Biochemist: The target is a DsrE family protein from an unclassified Allobranchiibius: MRIPDDQDPSVVMHLPDQTTLAAGLLSATNMRRELGQETVIEIVVQGAAVRHLCNDSDLSSTIKKTLLHGCTVAACGNSLRAQNLDPQLLIDGINVVPSAVAYVAQRQWRGAAYVRL

The starting antibody Fv is: VH: EVQLQESGPSLVKPSQTLSLTCSVTGDSKKSNGVSWIRKFPGNKLEYMGYIQSSGYVLYHPSLKSRISITRDTSKNQYYLQLNSVTTEDTATYYCARYKYDYWGQGTSVTVSS VL: DIVLTQSPATLSVTPGDSVSLSCRASQSVLFAVHWYQQKSHESPRLLIKYADDLESGIPSRFSGSGSGTDFTLSINSVETEDFGMYFCQQGLFELRTFGGGTKLEIK

The predicted pose of the binder on its target:
Amino acid sequence: MRIPDDQDPSVVMHLPDQTTLAAGLLSATNMRRELGQETVIEIVVQGAAVRHLCNDSDLSSTIKKTLLHGCTVAACGNSLRAQNLDPQLLIDGINVVPSAVAYVAQRQWRGAAYVRL
Amino acid sequence: EVQLQESGPSLVKPSQTLSLTCSVTGDSKKSNGVSWIRKFPGNKLEYMGYIQSSGYVLYHPSLKSRISITRDTSKNQYYLQLNSVTTEDTATYYCARYKYDYWGQGTSVTVSS
Amino acid sequence: DIVLTQSPATLSVTPGDSVSLSCRASQSVLFAVHWYQQKSHESPRLLIKYADDLESGIPSRFSGSGSGTDFTLSINSVETEDFGMYFCQQGLFELRTFGGGTKLEIK
Repeated sequence: MRIPDDQDPSVVMHLPDQTTLAAGLLSATNMRRELGQETVIEIVVQGAAVRHLCNDSDLSSTIKKTLLHGCTVAACGNSLRAQNLDPQLLIDGINVVPSAVAYVAQRQWRGAAYVRL
Repeated sequence: EVQLQESGPSLVKPSQTLSLTCSVTGDSKKSNGVSWIRKFPGNKLEYMGYIQSSGYVLYHPSLKSRISITRDTSKNQYYLQLNSVTTEDTATYYCARYKYDYWGQGTSVTVSS
Repeated sequence: DIVLTQSPATLSVTPGDSVSLSCRASQSVLFAVHWYQQKSHESPRLLIKYADDLESGIPSRFSGSGSGTDFTLSINSVETEDFGMYFCQQGLFELRTFGGGTKLEIK
């Protein structure tokens, strides 16, 4: 039995389409509580919900605190373009991926657990 | 340094449209959103709606059929229209920056014949 | 539709007393509760953001705590300038909601 020296389990949480970002943040918080601080949690936002990821979103400070608690957030680039959102206006620390669904597939190929919300 | 100021009529007749303006100064970045909040007699606060710097607008569902929130980015001004007002719309109206860290002074509006 | 229930509705105290104001949410809002003070003829003033984060310029006698559904604003040694209305607000859900307020008044 090998004991990995620094490999942590990882989860990609997929927020497709119009699912509220609040539900995603609640679920990530529950996941962190149940799975522990070592788990890599990545929230991938697709669809109109990407507008919440801008600096002047009502949720911006909540999202910033989520990032500080060790969850990462990725925005779908296709969704940003569909919403006419400038990526430069995103909250610092948000990753932009070209396509949410392709990114989620790639993360699963590398062993991430997939959770669709 | 950031200041918001509401302006508009203090008296509006029932069935008319209430129109208010929020002027923002001291905020050189026009990337901030603005919310409209009102306080009824009896000190109850109600969130009315929000406009994001992108132009996205969210309205309280109870007001959605008669509210409009717009902006003029060149003037850094934000506008509230509330159609078909009744005496129940009598309140002090505030605008606030999206973080609610800066509020305007409020403007008192009475709806009465 | 997140309902915030503040209690008590009115709290009568003598300057120097320490008090706690309650805000209870109808469902979890994580840590996204903000507290405001509003004195007569003034606009609301942000005191505490995100349950326990004291806003710059607010006296340290104010503090906040809580998460999930139960939140508390504490004032250690009330001063005469503290009398007025206190409101909580949830900031997790896009449709913001405010509590009904607690009036802090002199006994």

Structural biologist: Every structure and binding change discussed here is a computational prediction, not an experimental observation.

Biochemist: Numbering each chain sequentially, with H: for heavy, L: for light and no prefix for the target, what does L:D53P do?

Structural biologist: It is predicted to impair binding. L:D53, in CDR-L2, only grazes K65, yet the mutant cannot be placed reliably on the target. So faint a contact explains little; proline may distort the loop. The starting design remains the incumbent.

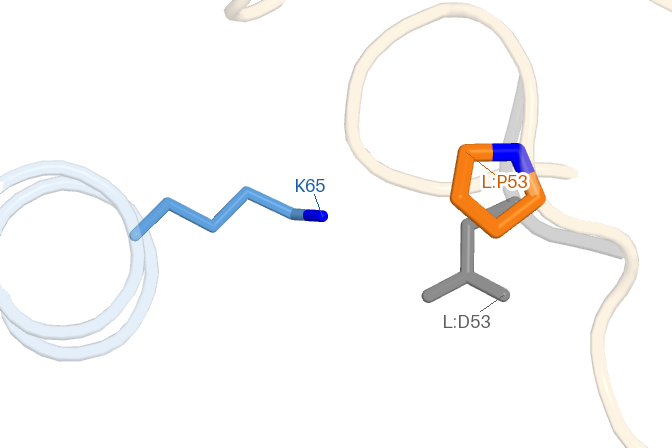
L:D53P beside K65, overlaid on the earlier pose, with the old side chain gray, the new one orange and target residues blue. The close-ups each come from a single predicted structure, whose polar contacts are dashed; the text follows the consensus of the predictions, so the two can differ.

Biochemist: What about H:Y98V in CDR-H3?

Structural biologist: The predicted effect is positive, and this mutant becomes the incumbent. Tyrosine hydrogen-bonds to the N55 backbone and lies against D56 and S57. Valine gives up that bond and merely brushes D56, S57 and D58, while H:Q52 gains packing against D56. Perhaps the smaller side chain lets this target loop settle closer to CDR-H2.

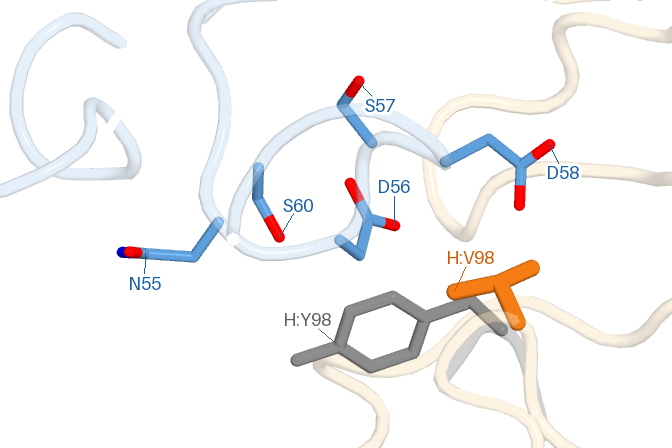
H:Y98V with N55, D56, S57, D58 and S60.

Biochemist: And L:E94D + L:R96Y in CDR-L3?

Structural biologist: Together they are predicted to impair binding severely. In the incumbent, L:E94 forms a salt bridge with R51 and rests against H52, while L:R96 pairs with the charge of D58 and hydrogen-bonds to its backbone. No dependable pose emerges for the mutant. Aspartate has less reach and tyrosine lacks the positive charge, but their effects cannot be separated.

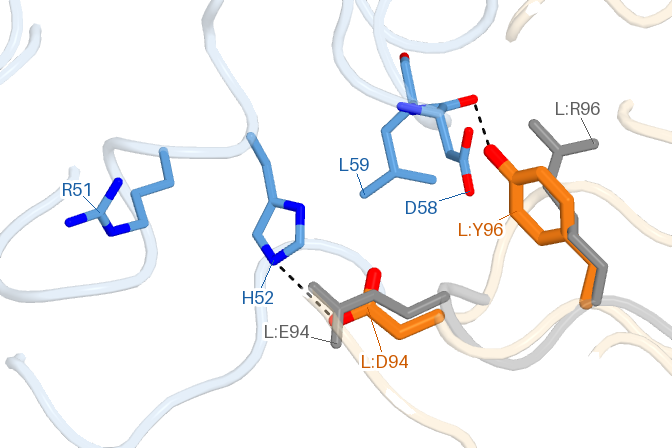
L:E94D + L:R96Y with R51, H52, D58 and L59.

Biochemist: How does L:L92M, in the same loop, fare?

Structural biologist: Its predicted effect is strongly negative. The leucine nestles against A22, L25 and L26, a hydrophobic patch on a target helix, and with methionine the binding mode becomes uncertain. Both are nonpolar, so I infer that leucine's compact, branched shape matters.

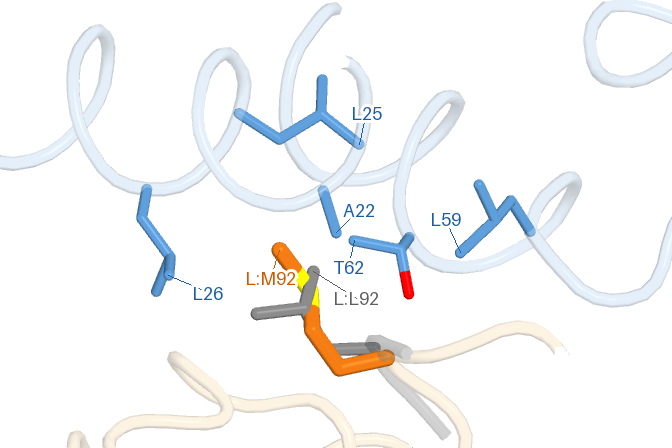
L:L92M among A22, L25, L26, L59 and T62.

Biochemist: What happens with H:Q52N in CDR-H2?

Structural biologist: That edit is predicted to impair binding greatly. Glutamine hydrogen-bonds to the R51 backbone and to D56, which it also leans on. Asparagine keeps the amide but is a methylene shorter, so it may fail to span those partners, though the mutant gives no trustworthy structure to check.

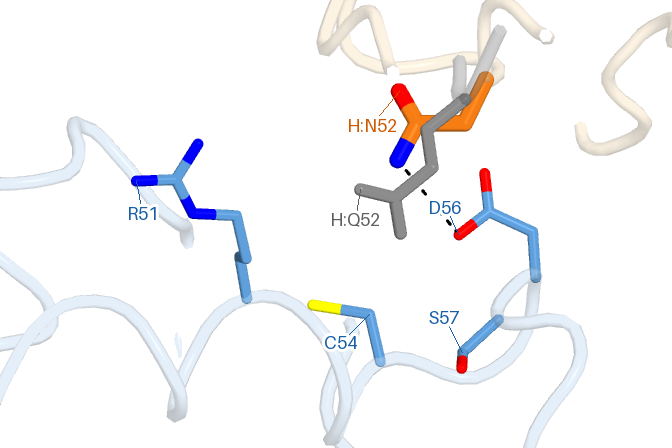
H:Q52N with R51, C54, D56 and S57.

Biochemist: What of H:S31R + H:N32Y in CDR-H1?

Structural biologist: The pair has a large negative predicted effect. Both original residues sit at the fringe of D56, and the mutant has no convincing placement. Arginine might seem suited to a nearby aspartate, but either larger side chain could crowd the loop. The contacts alone don't settle it.

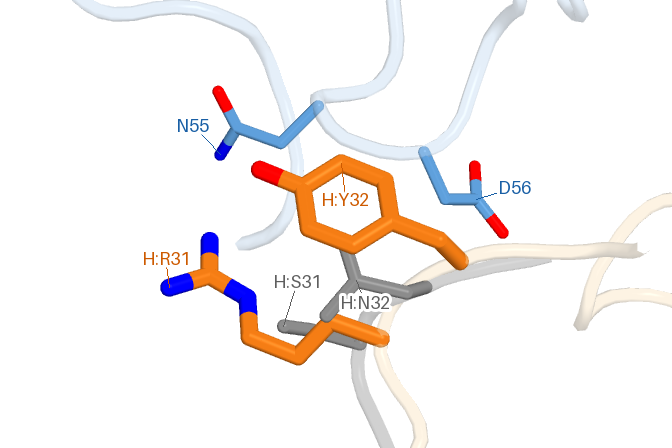
H:S31R + H:N32Y near N55 and D56.

Biochemist: And H:Y50H + L:L30G?

Structural biologist: Here the predicted effect is sharply negative. H:Y50 in CDR-H2 lies against D58, and L:L30 in CDR-L1 covers L25, L26 and T29. The mutant's contacts are unresolved. Glycine removes the side chain covering that helical patch, a plausible cost, although the histidine could also contribute.

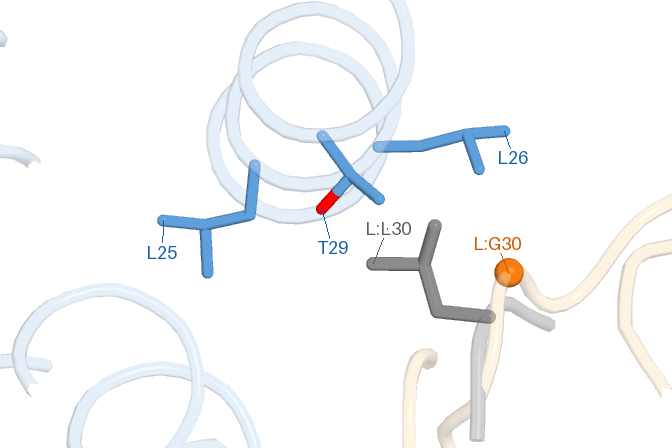
L:L30G with L25, L26 and T29.

Biochemist: How about H:G33D + L:F31A?

Structural biologist: This mutant is predicted to impair binding substantially, and its pose is unreliable. In the incumbent, H:G33 of CDR-H1 skims D56, while L:F31 of CDR-L1 presses against K65 and H69. Aspartate could repel D56, and alanine removes the aromatic surface; either might account for the result.

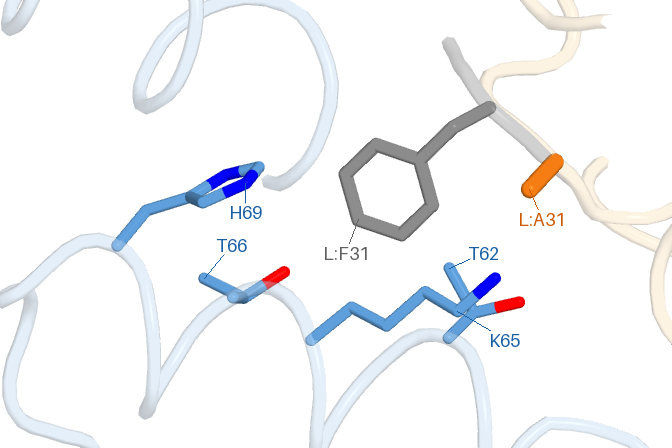
L:F31A with T62, K65, T66 and H69.

Biochemist: What does H:G33A + L:Y50K give?

Structural biologist: A strongly negative predicted effect. L:Y50 in CDR-L2 hydrogen-bonds to S61 and lies along S61 and K65. Lysine would bring a positive charge near K65, and even a methyl at H:33 might be cramped beside D56. Without a credible pose for the mutant, both ideas remain guesses.

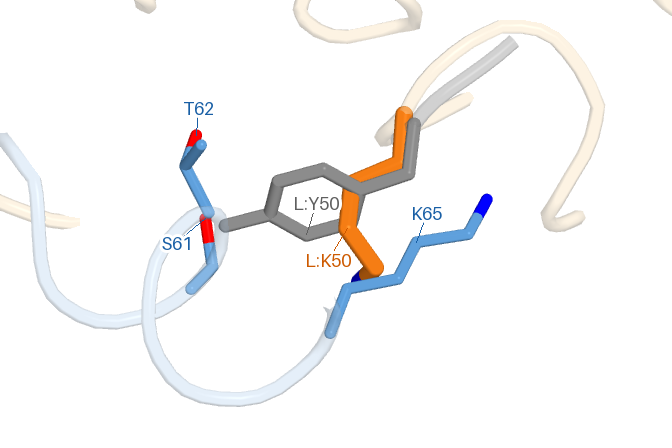
L:Y50K with S61, T62 and K65.

Biochemist: And L:F93T + L:R96H in CDR-L3?

Structural biologist: They are predicted to impair binding markedly. L:F93 contacts A22 and L:R96 makes its salt bridge with D58, whereas the mutant cannot be positioned with any assurance. Threonine offers less nonpolar surface, and histidine is shorter than arginine and mostly neutral. Neither can be singled out.

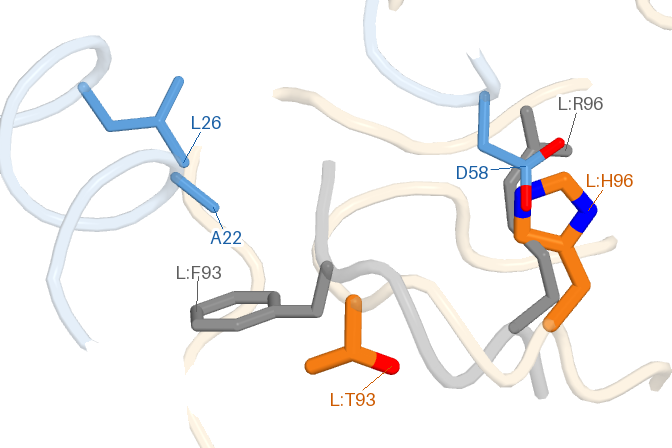
L:F93T + L:R96H with A22, L26 and D58.

Biochemist: What comes of H:S53A + L:D53E?

Structural biologist: The pair is predicted to improve binding and joins H:Y98V in the incumbent. At H:53, in CDR-H2, alanine loses serine's side-chain hydrogen bond to D56 but keeps the one from its own backbone. L:D53 by now forms a salt bridge with K65, and glutamate preserves it. The longer acid may reach more comfortably, or alanine may suit the loop, but no new contact explains the gain.

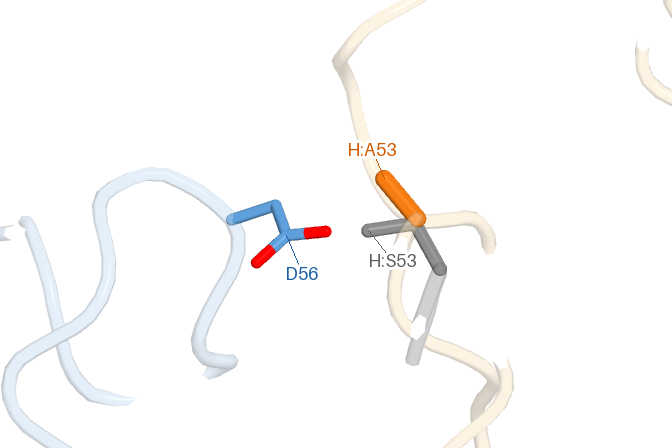
H:S53A beside D56.

Biochemist: How does H:G33E + H:Y50W compare?

Structural biologist: Its predicted effect is heavily negative. H:G33 lies just within reach of D56 and H:Y50 rests on D58; where their replacements would sit is unclear. Glutamate adds negative charge beside an acidic loop, and both edits add bulk, so repulsion or crowding could be responsible.

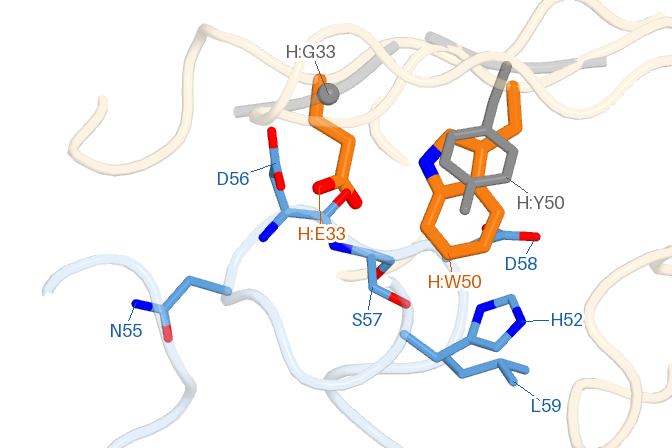
H:G33E + H:Y50W overlaid on the earlier pose, with H52, N55, D56, S57, D58 and L59.

Biochemist: And L:Y50H + L:R96N?

Structural biologist: The predicted effect is positive, so both enter the incumbent. L:H50 keeps a hydrogen bond to S61 and packing against S61 and K65, but loses tyrosine's contacts with T62. L:N96 still touches D58, without the salt bridge or backbone hydrogen bond. Elsewhere, H:Y50 gains packing with S57 and L:F31 with T62, while H:Q52 loses its hydrogen bond to D56.

The smaller residues may let the interface resettle, though neither can take the credit alone. The D58 salt bridge looks dispensable here, which cautions against blaming its loss for the earlier L:R96 mutants.

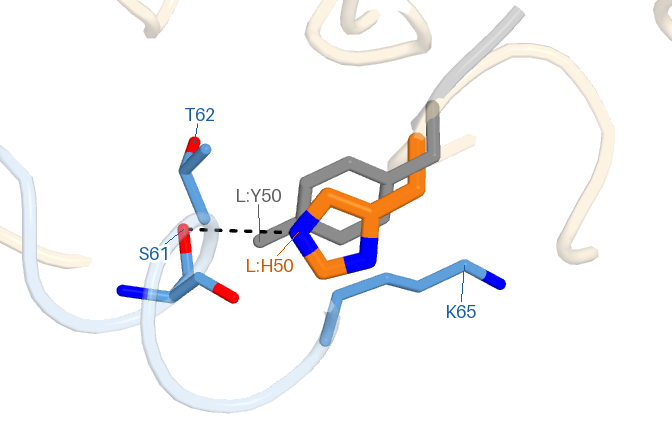
L:Y50H with S61, T62 and K65.

Biochemist: What does L:L92F do?

Structural biologist: It is predicted to impair binding. Phenylalanine meets A22, L25 and L26 just as leucine does, so the contacts don't reveal why. Taken with the methionine mutant, it suggests that this patch is selective about shape.

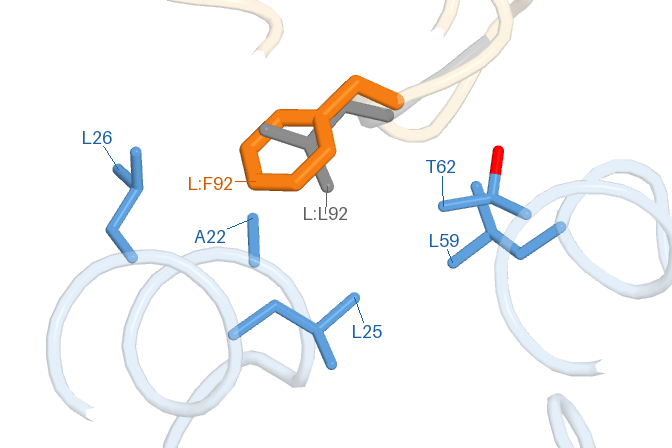
L:L92F among A22, L25, L26, L59 and T62.

Biochemist: And H:V98R + L:L92F?

Structural biologist: That combination has a large negative predicted effect. H:V98 now sits against D56 and D58, and L:L92 against the helical patch, but the mutant lacks a well-defined pose. Since L:L92F alone costs less, arginine appears to add to the damage. Its bulk may outweigh any attraction to the aspartates, consistent with valine also outperforming tyrosine.

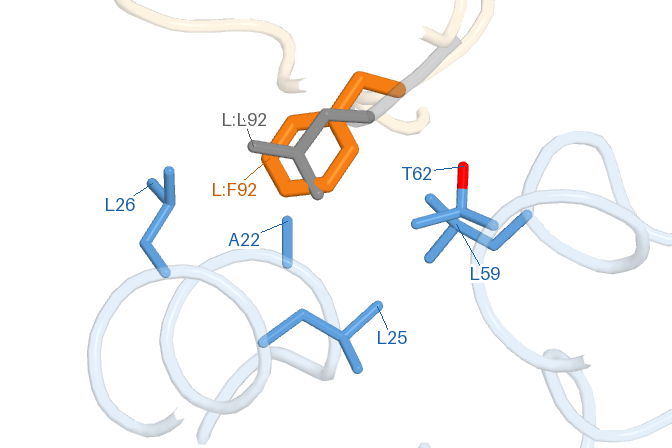
L:L92F in the double mutant, with A22, L25, L26, L59 and T62.

Biochemist: Which design is best overall?

Structural biologist: The incumbent carrying H:S53A + H:Y98V + L:Y50H + L:D53E + L:R96N. These edits are predicted to improve binding greatly over the start, with moderate confidence in the modelled interface.

Its sequence is: VH: EVQLQESGPSLVKPSQTLSLTCSVTGDSKKSNGVSWIRKFPGNKLEYMGYIQASGYVLYHPSLKSRISITRDTSKNQYYLQLNSVTTEDTATYYCARVKYDYWGQGTSVTVSS VL: DIVLTQSPATLSVTPGDSVSLSCRASQSVLFAVHWYQQKSHESPRLLIKHADELESGIPSRFSGSGSGTDFTLSINSVETEDFGMYFCQQGLFELNTFGGGTKLEIK

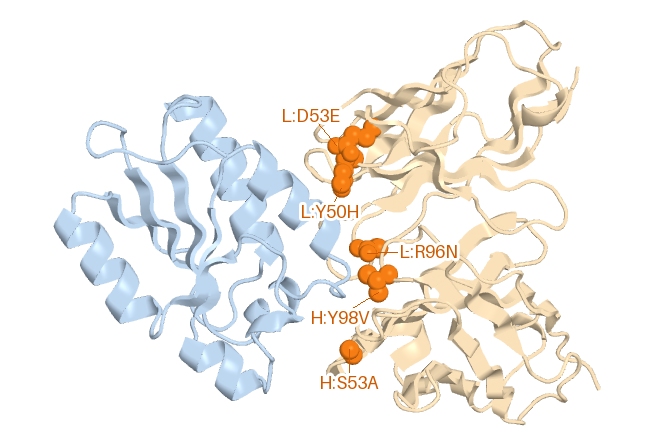
The whole final complex, with the target pale blue, the binder pale orange and side chains that differ from the start as orange spheres.

Biochemist: So what does this target want from a binder?

Structural biologist: Around the acidic D56–D58 loop, the predictions favor modest, uncharged side chains: valine at H:98 over tyrosine or arginine, plus alanine at H:53 and asparagine at L:96, each supported only as part of a pair. They retain H:Y50 against S57 and D58, and prefer glutamine's reach at H:52 toward the R51 backbone. Nearby, L:E94 hydrogen-bonds to H52.

On the helix bearing A22, L25 and L26, they favor nonpolar cover, with leucine at L:92 flanked by L:L30 and L:F93. Along the S61–H69 helix, the best design offers an aromatic ring at L:31, a hydrogen-bonding ring at L:50 and an acid at L:53 facing K65.

The predictions argue against proline at L:53, asparagine at H:52, methionine or phenylalanine at L:92, and bulk at H:98. More tentatively, because those edits come in pairs, they disfavor enlarging H:31 through H:33, adding acids beside D56, placing lysine at L:50, and trimming the nonpolar side chains that cover the helices.